# Antibody Fv variants against a Halobacillus DUF3006 protein

The target is a DUF3006 domain-containing protein from Halobacillus: MRYTIDRFENGKAVLLEKGNEFNEKLIPIERMPSHAKEGDLVEPADLGHGKDYQVLEQETAERRKQAKEKLEKLKKKNKKK

The starting Fv, numbered sequentially along each chain, is: VH: QVQLQESGPGLVKPSETLSLTCTVSGFLDEKYIYHWVRQAPGKGLEWLGVISTEGNAKYNTPFTSRLTISVDTSKNQFSLKLSSVTAADTAVYYCARGRGASFSHWGQGTLVTVSS VL: EIVLTQSPDFQSVTPKEKVTITCRASQSVEMNLHWYQQKPDQSPKLLIKHASTLMSGIPSRFSGSGSGTDFTLTINSLEAEDAATYYCQQGFSIEKTFGQGTKLEIK

Structure prediction before any mutation:
Amino acid sequence: MRYTIDRFENGKAVLLEKGNEFNEKLIPIERMPSHAKEGDLVEPADLGHGKDYQVLEQETAERRKQAKEKLEKLKKKNKKK
Amino acid sequence: QVQLQESGPGLVKPSETLSLTCTVSGFLDEKYIYHWVRQAPGKGLEWLGVISTEGNAKYNTPFTSRLTISVDTSKNQFSLKLSSVTAADTAVYYCARGRGASFSHWGQGTLVTVSS
Amino acid sequence: EIVLTQSPDFQSVTPKEKVTITCRASQSVEMNLHWYQQKPDQSPKLLIKHASTLMSGIPSRFSGSGSGTDFTLTINSLEAEDAATYYCQQGFSIEKTFGQGTKLEIK
Repeated sequence: MRYTIDRFENGKAVLLEKGNEFNEKLIPIERMPSHAKEGDLVEPADLGHGKDYQVLEQETAERRKQAKEKLEKLKKKNKKK
Repeated sequence: QVQLQESGPGLVKPSETLSLTCTVSGFLDEKYIYHWVRQAPGKGLEWLGVISTEGNAKYNTPFTSRLTISVDTSKNQFSLKLSSVTAADTAVYYCARGRGASFSHWGQGTLVTVSS
Repeated sequence: EIVLTQSPDFQSVTPKEKVTITCRASQSVEMNLHWYQQKPDQSPKLLIKHASTLMSGIPSRFSGSGSGTDFTLTINSLEAEDAATYYCQQGFSIEKTFGQGTKLEIK
């Protein structure tokens, strides 16, 4: 199961299930990789030492590229407002 | 501050379709998901469903056969259609939004009465 | 469906007293439990998200606690303006649900 890190709040990572963003999971930050950032794609992994997730580095980079392209389209659409 | 505003007919005849629109100031922010909630007079809050800016919708199970939620990002609107209404559908209808699973922004609500 | 049961349904309280409202979920919702205040003829207002996070602009006399199935909203030193109906809401499942509400009135 893959998740997006939507944000960090109050010592928790707020994860949204990929393909079902209405489903929210709250995970203590200490269980995430220390380099994990908002917007990263993650999946469960047995890393030991209380780390339960790993960052999907290539997939995260692809997702960020697609989001940048979509944002540029929205900026053009919203200039009239 | 973002503002949400419900609009639509306040009176609907039984068996017809209740149709409401929520207009959002600025733009439909894709970080948020957009909800409909209702409240029958003197009763509690009832969640109806949700839609993302991409048009993915989920509905409260009792309403799946009658309820459609849609979104129009070019108009900064999302809408509700509830078919085959009865007096039991008389309620104040709220639109709302949240980032995640709570509802941080609410419209003022609009009363819809189902009556002959 | 996750059912949320609030207690009490109604409470008449004296200003400056401490008020406790509970919400019990039919299954664990972890920390995904939120509290709303609704005054007569107004929209609900989010007070507390994720069981204990107080929203900006909400007076510090409000606090929340709990996790799993048992949650509490506390108002320390009730003010007259706190007369309202309070709802809990779970966001753990896709289908969101509300508790039945707790109405607070001032004696």

All structures and binding effects described here are computed, and none has been measured.

## The heavy chain around target Glu24 and Phe22

The first step, H:G100D+H:A101I, scores below the starting design (H: and L: mark the antibody's heavy and light chains, and unprefixed residues are the target's). In the original CDR-H3, H:Gly100 grazes Glu24, while H:Ala101 rests against it and hydrogen-bonds to it through the backbone. The variant cannot be placed reliably. An acid beside Glu24 and a bulky branched neighbour are both plausible liabilities, but their effects cannot be separated.

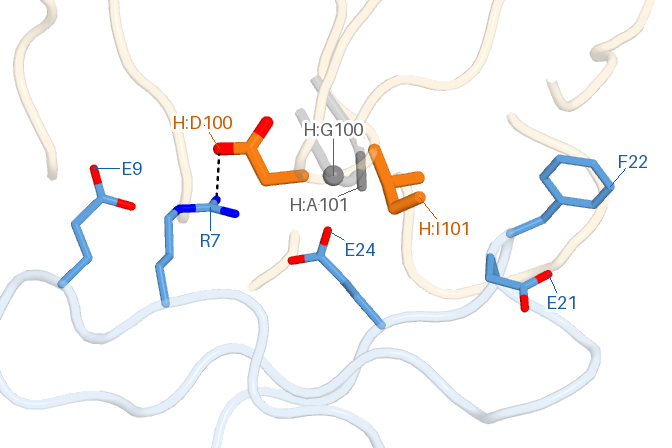
H:G100D+H:A101I near Arg7, Glu9, Glu21, Phe22 and Glu24, with old side chains in gray, new ones in orange and target residues in blue. Each close-up shows one of several predicted models, with close polar atoms joined by dashes; only those that persist from model to model count as bonds in the text.

In CDR-H2, H:V50Y+H:I51Y comes out behind the start in the prediction. H:Val50 is among the residues surrounding Phe22, an aromatic on a target loop, which H:Ile51 only brushes. No dependable binding mode emerges with the tyrosines, so crowding around that ring is only an inference.

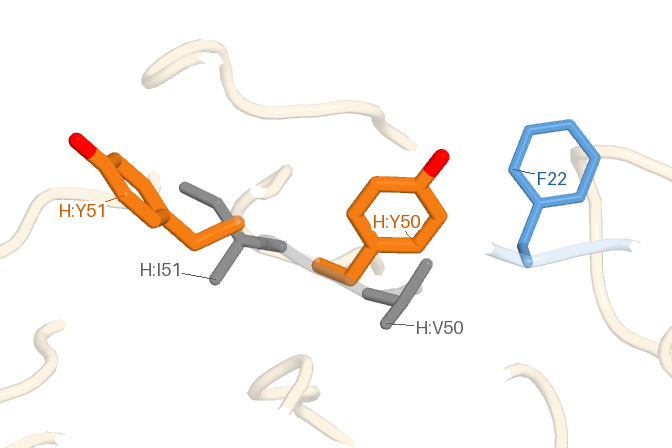
H:V50Y+H:I51Y beside target Phe22.

H:V50P+H:A101G also scores below the start. It alters the valine against Phe22 and the alanine against Glu24, and the resulting placement is uncertain. Proline removes a backbone NH, while glycine drops a methyl and adds flexibility, so either could unsettle the binding surface.

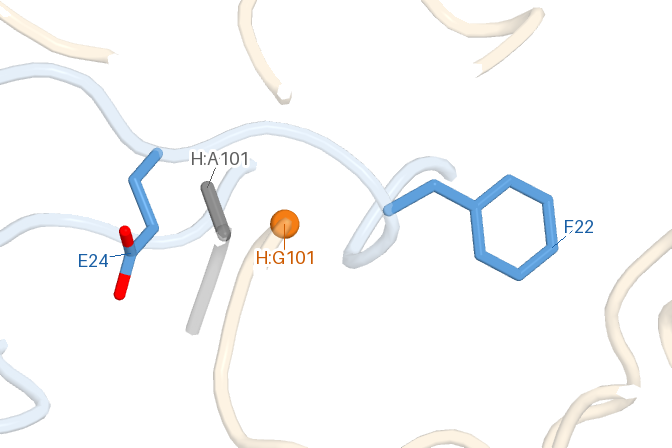
H:A101G with target Phe22 and Glu24.

With H:K58L+L:E30R, the prediction puts the variant behind, and the start remains the running best. H:Lys58 lies against Phe22, whereas L:Glu30 has no consistent partner. Leucine might seem a natural match for an aromatic ring, but the modelled complex is too uncertain to show which change is costly.

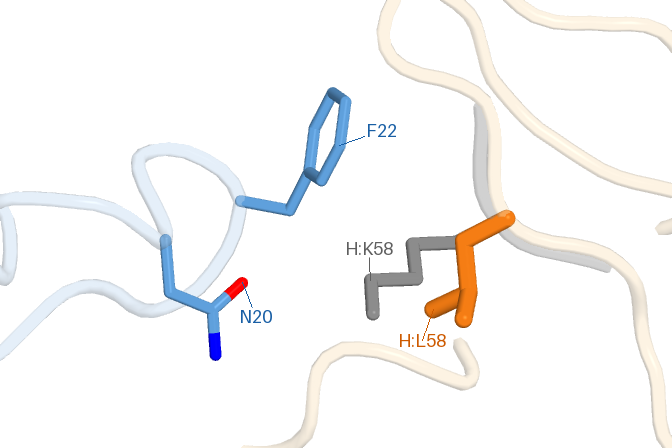
H:K58L near target Asn20 and Phe22, with the variant superimposed on the earlier design's pose.

## CDR-H1 and CDR-L1

H:G26E scores about level with the start and is not kept. The glycine only skims Lys81 at the target's C terminus, and the glutamate finds no lasting contact. A lysine at a chain end may be too mobile to offer a useful salt bridge.

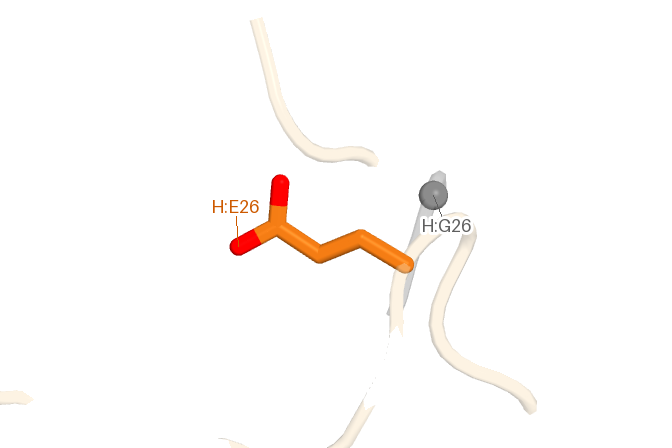
H:G26E, with no target residue near enough to draw.

L:N32L comes out ahead in the prediction and becomes the running best. The asparagine hydrogen-bonds to Glu24; the leucine instead nestles against both Glu24 and Leu26 on a target strand. Leu26 and the methylenes of Glu24 offer a small nonpolar surface, and covering it appears to be worth more than the hydrogen bond, for which water can compete.

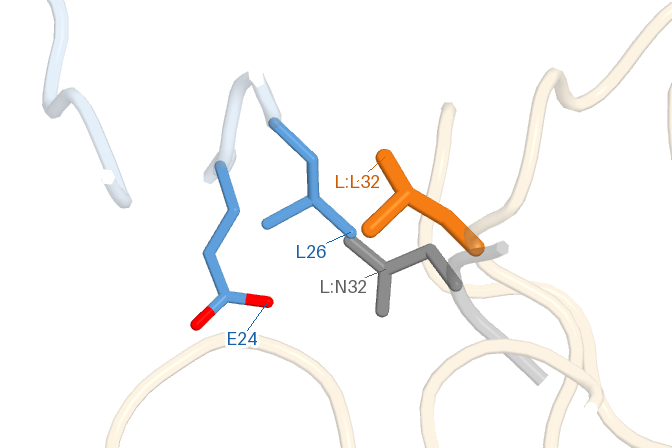
L:N32L beside target Glu24 and Leu26.

## The charged strand and neighbouring loops

H:G100N+L:K49H scores below the new running best and is dropped. H:Asn100 makes fuller contact with Glu24 than glycine does, and an unfavorable approach of H:Glu54 to Glu21 disappears. However, the framework residue L:Lys49 forms a salt bridge with Glu9, which histidine scarcely reaches. Losing that bridge is a likely cost, even though the lysine also sits near the positive Arg7, but the asparagine may contribute.

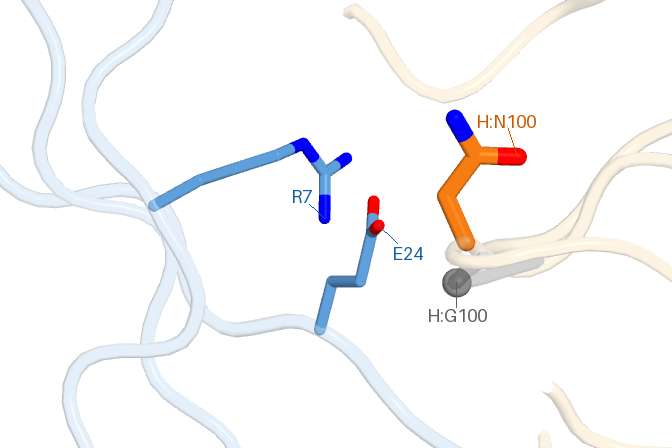
H:G100N near target Arg7 and Glu24, with the previous binder superimposed on the new pose.

Next, L:T53I+L:I94T scores above the running best, and both changes carry forward. In CDR-L2, L:Ile53 trades threonine's hydrogen bond to Asn10 for van der Waals contact. In CDR-L3, L:Ile94 only grazes Asn20 and Asn23, whereas L:Thr94 hydrogen-bonds to Asn23 through both side chain and backbone. H:Asn56 meanwhile loses contact with Phe22. Matching a hydroxyl to an amide is an attractive explanation, though neither change is tested alone.

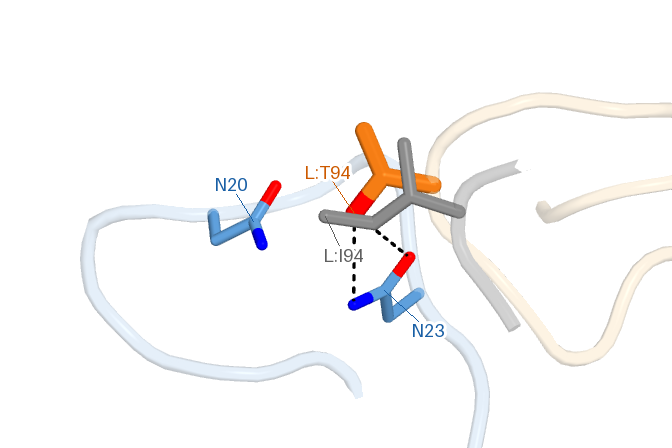
L:I94T with target Asn20 and Asn23.

H:R99W comes out behind in the prediction and is set aside. H:Arg99 forms a salt bridge with Asp6 and hydrogen-bonds to its backbone, at the price of lying near Arg7. Tryptophan still hydrogen-bonds to Asp6 and leans on both residues, but it is uncharged. Apparently that packing does not repay the lost ion pair.

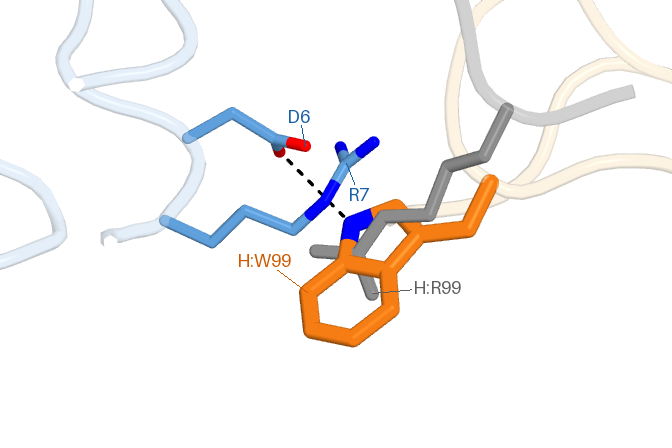
H:R99W beside target Asp6 and Arg7.

## Contacts with target Phe22, Asn10 and Asp6

The prediction for H:I33L is essentially unchanged, so isoleucine stays. Both isomers sit against Glu21 and Phe22, although with leucine H:Ser52 no longer presses on Phe22, nor H:Ala101 on Glu24. This site seems to accept either branching pattern in an aliphatic side chain.

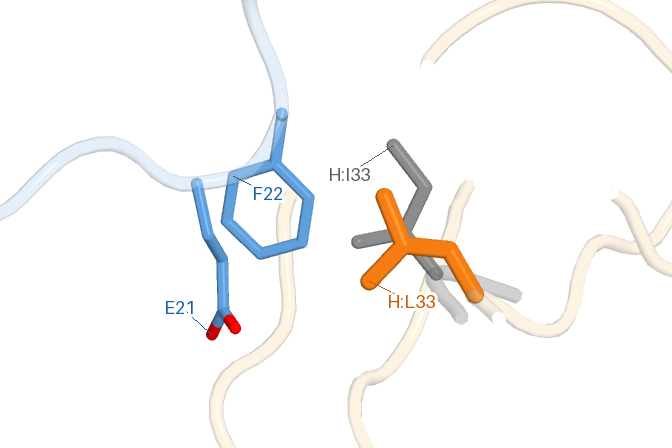
H:I33L next to target Glu21 and Phe22.

L:E30D+L:I53H roughly ties with the running best and is not adopted. The shorter acid gives up a marginal contact with Lys25. Histidine keeps the packing against Asn10 and adds a hydrogen bond, yet the pair brings no net gain, which suggests that this bond is not decisive.

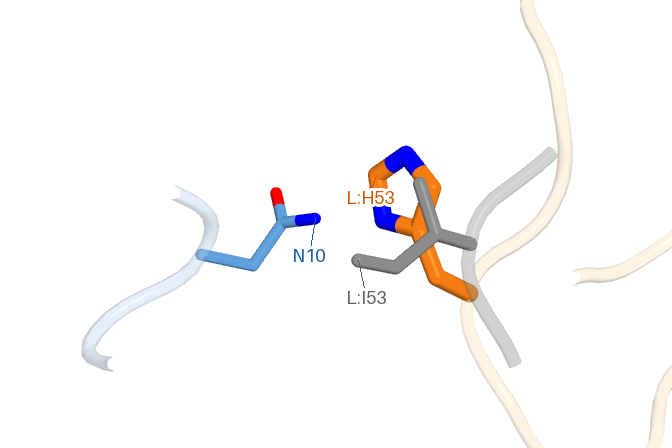
L:I53H beside target Asn10.

H:K58F+H:R99K scores below the running best, which stands. Phenylalanine meets Phe22 as H:Lys58 does, but H:Lys99 hardly reaches Asp6, losing arginine's salt bridge and its bond to the target backbone. Elsewhere, H:Asn56 gains a hydrogen bond to the Gly19 backbone, and L:Thr94 gains contact with Phe22 but loses its backbone bond to Asn23. H:Ser52 and H:Ala101 lose their packing with Phe22 and Glu24, respectively. The changes are confounded, but alongside the tryptophan result they suggest that arginine's reach and guanidinium geometry matter beyond its charge.

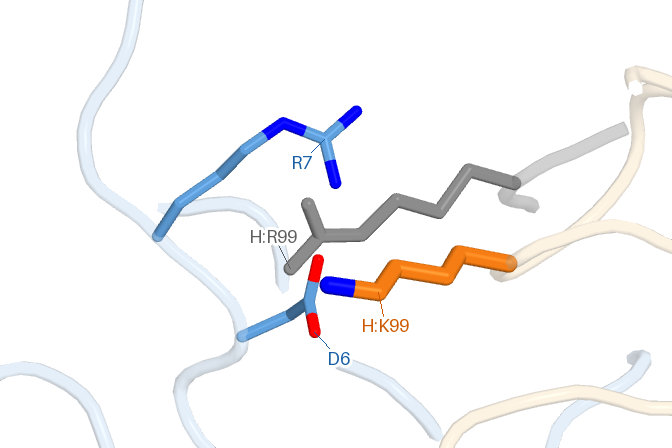
H:R99K with target Asp6 and Arg7.

## Along target Glu21 to Glu24

H:E54S+H:A101S comes out ahead in the prediction and takes over as the running best. H:Ser101 preserves alanine's packing and backbone hydrogen bond with Glu24, and adds a bond from its hydroxyl. H:Glu54 has no stable partner, while its serine replacement lightly touches Glu21, and L:Thr94 now contacts Phe22. The gain could reflect a small donor beside Glu24, less negative charge facing an acidic loop, or both.

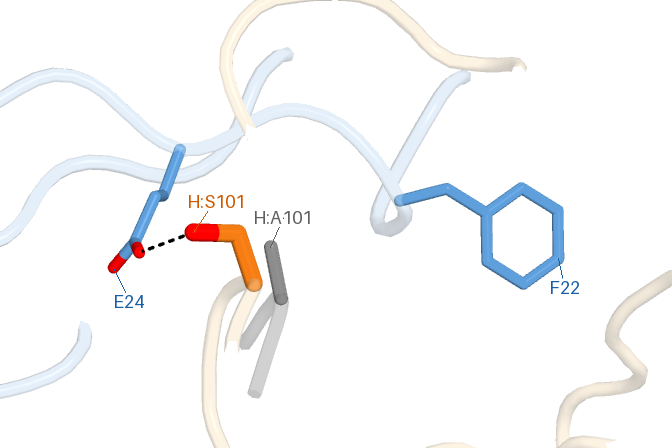
H:A101S near target Phe22 and Glu24.

H:G100R scores on a par with that design, so glycine is retained. Where glycine merely skirts Arg7 and Glu24, arginine stretches across Leu16, Phe22 and Glu24 and hydrogen-bonds to the Glu21 backbone. New hydrogen bonds also link H:Asn56 to Glu21 and L:Lys96 to Asn23. In exchange, H:Arg99 loses its bond to the Asp6 backbone, H:Ser101 its backbone bond to Glu24, and H:Ser52 its packing against Glu21. The gains and losses seem to cancel.

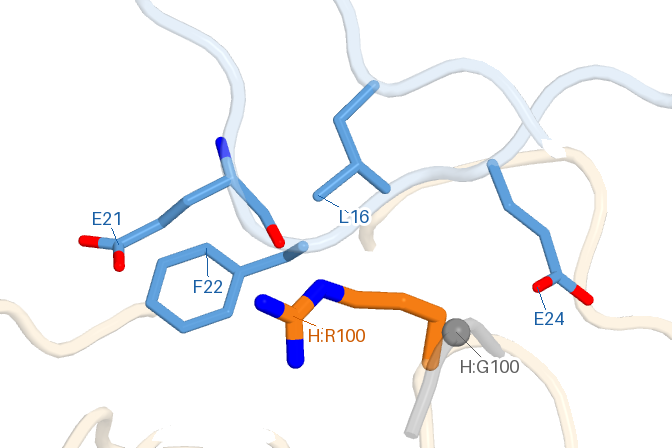
H:G100R among target Leu16, Glu21, Phe22 and Glu24.

L:S93A comes out about even and is not carried forward. Serine and alanine both make only glancing contact with Asn23, so the hydroxyl probably contributes little here.

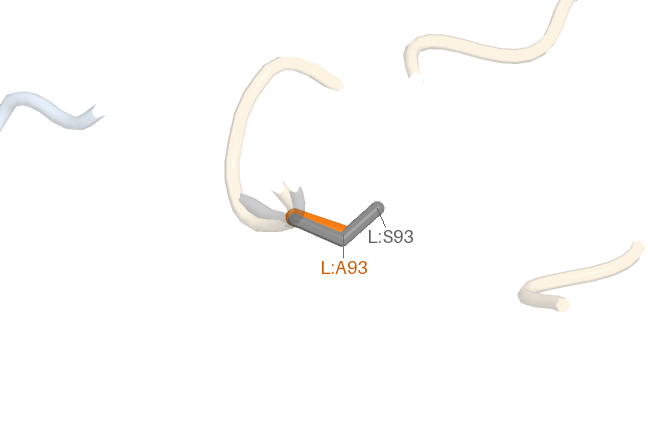
L:S93A, with the previous binder superimposed on the new pose and no target residue near enough to draw.

## The interface as a whole

The best design overall carries H:E54S+H:A101S+L:N32L+L:T53I+L:I94T: VH: QVQLQESGPGLVKPSETLSLTCTVSGFLDEKYIYHWVRQAPGKGLEWLGVISTSGNAKYNTPFTSRLTISVDTSKNQFSLKLSSVTAADTAVYYCARGRGSSFSHWGQGTLVTVSS VL: EIVLTQSPDFQSVTPKEKVTITCRASQSVEMLLHWYQQKPDQSPKLLIKHASILMSGIPSRFSGSGSGTDFTLTINSLEAEDAATYYCQQGFSTEKTFGQGTKLEIK

It scores far above the start, and its interface is predicted with moderate confidence.

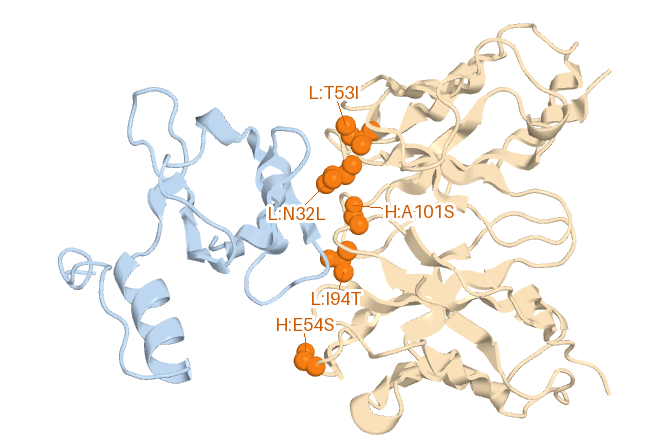
The final complex, with the target in pale blue, the binder in pale orange and side chains that differ from the start as orange spheres.

The predictions favor a binder built around Phe22 and Glu24. Phe22 is surrounded by H:Ile33, H:Val50, H:Ser52, H:Asn56, H:Lys58 and L:Thr94, while L:Lys96 hydrogen-bonds to its backbone. Modest aliphatic side chains suit H:33 and H:50. Glu24 is best served by mixed chemistry: hydrogen bonds from a small H:Ser101 and from L:His50, with a hydrophobic L:Leu32 extending onto Leu26.

Around that core, the predictions favor arginine at H:99 for Asp6, lysine at L:49 for Glu9, and a small polar threonine at L:94 for Asn20 and Asn23. Neutral H:Ser54 and L:Ile53 belong to favorable pairs, but of the retained changes only L:Leu32 shows its benefit in isolation. There appears to be latitude at H:26, L:30, L:53 and L:93.

The predictions argue against replacing H:Arg99. On the weaker evidence of paired changes, they also discourage giving up the Glu9 salt bridge, putting tyrosine or proline at H:50, replacing H:Lys58 with a hydrophobic residue, or putting isoleucine or glycine at H:101. Glycine suffices at H:100, where arginine's extra contacts displace existing ones without improving predicted binding.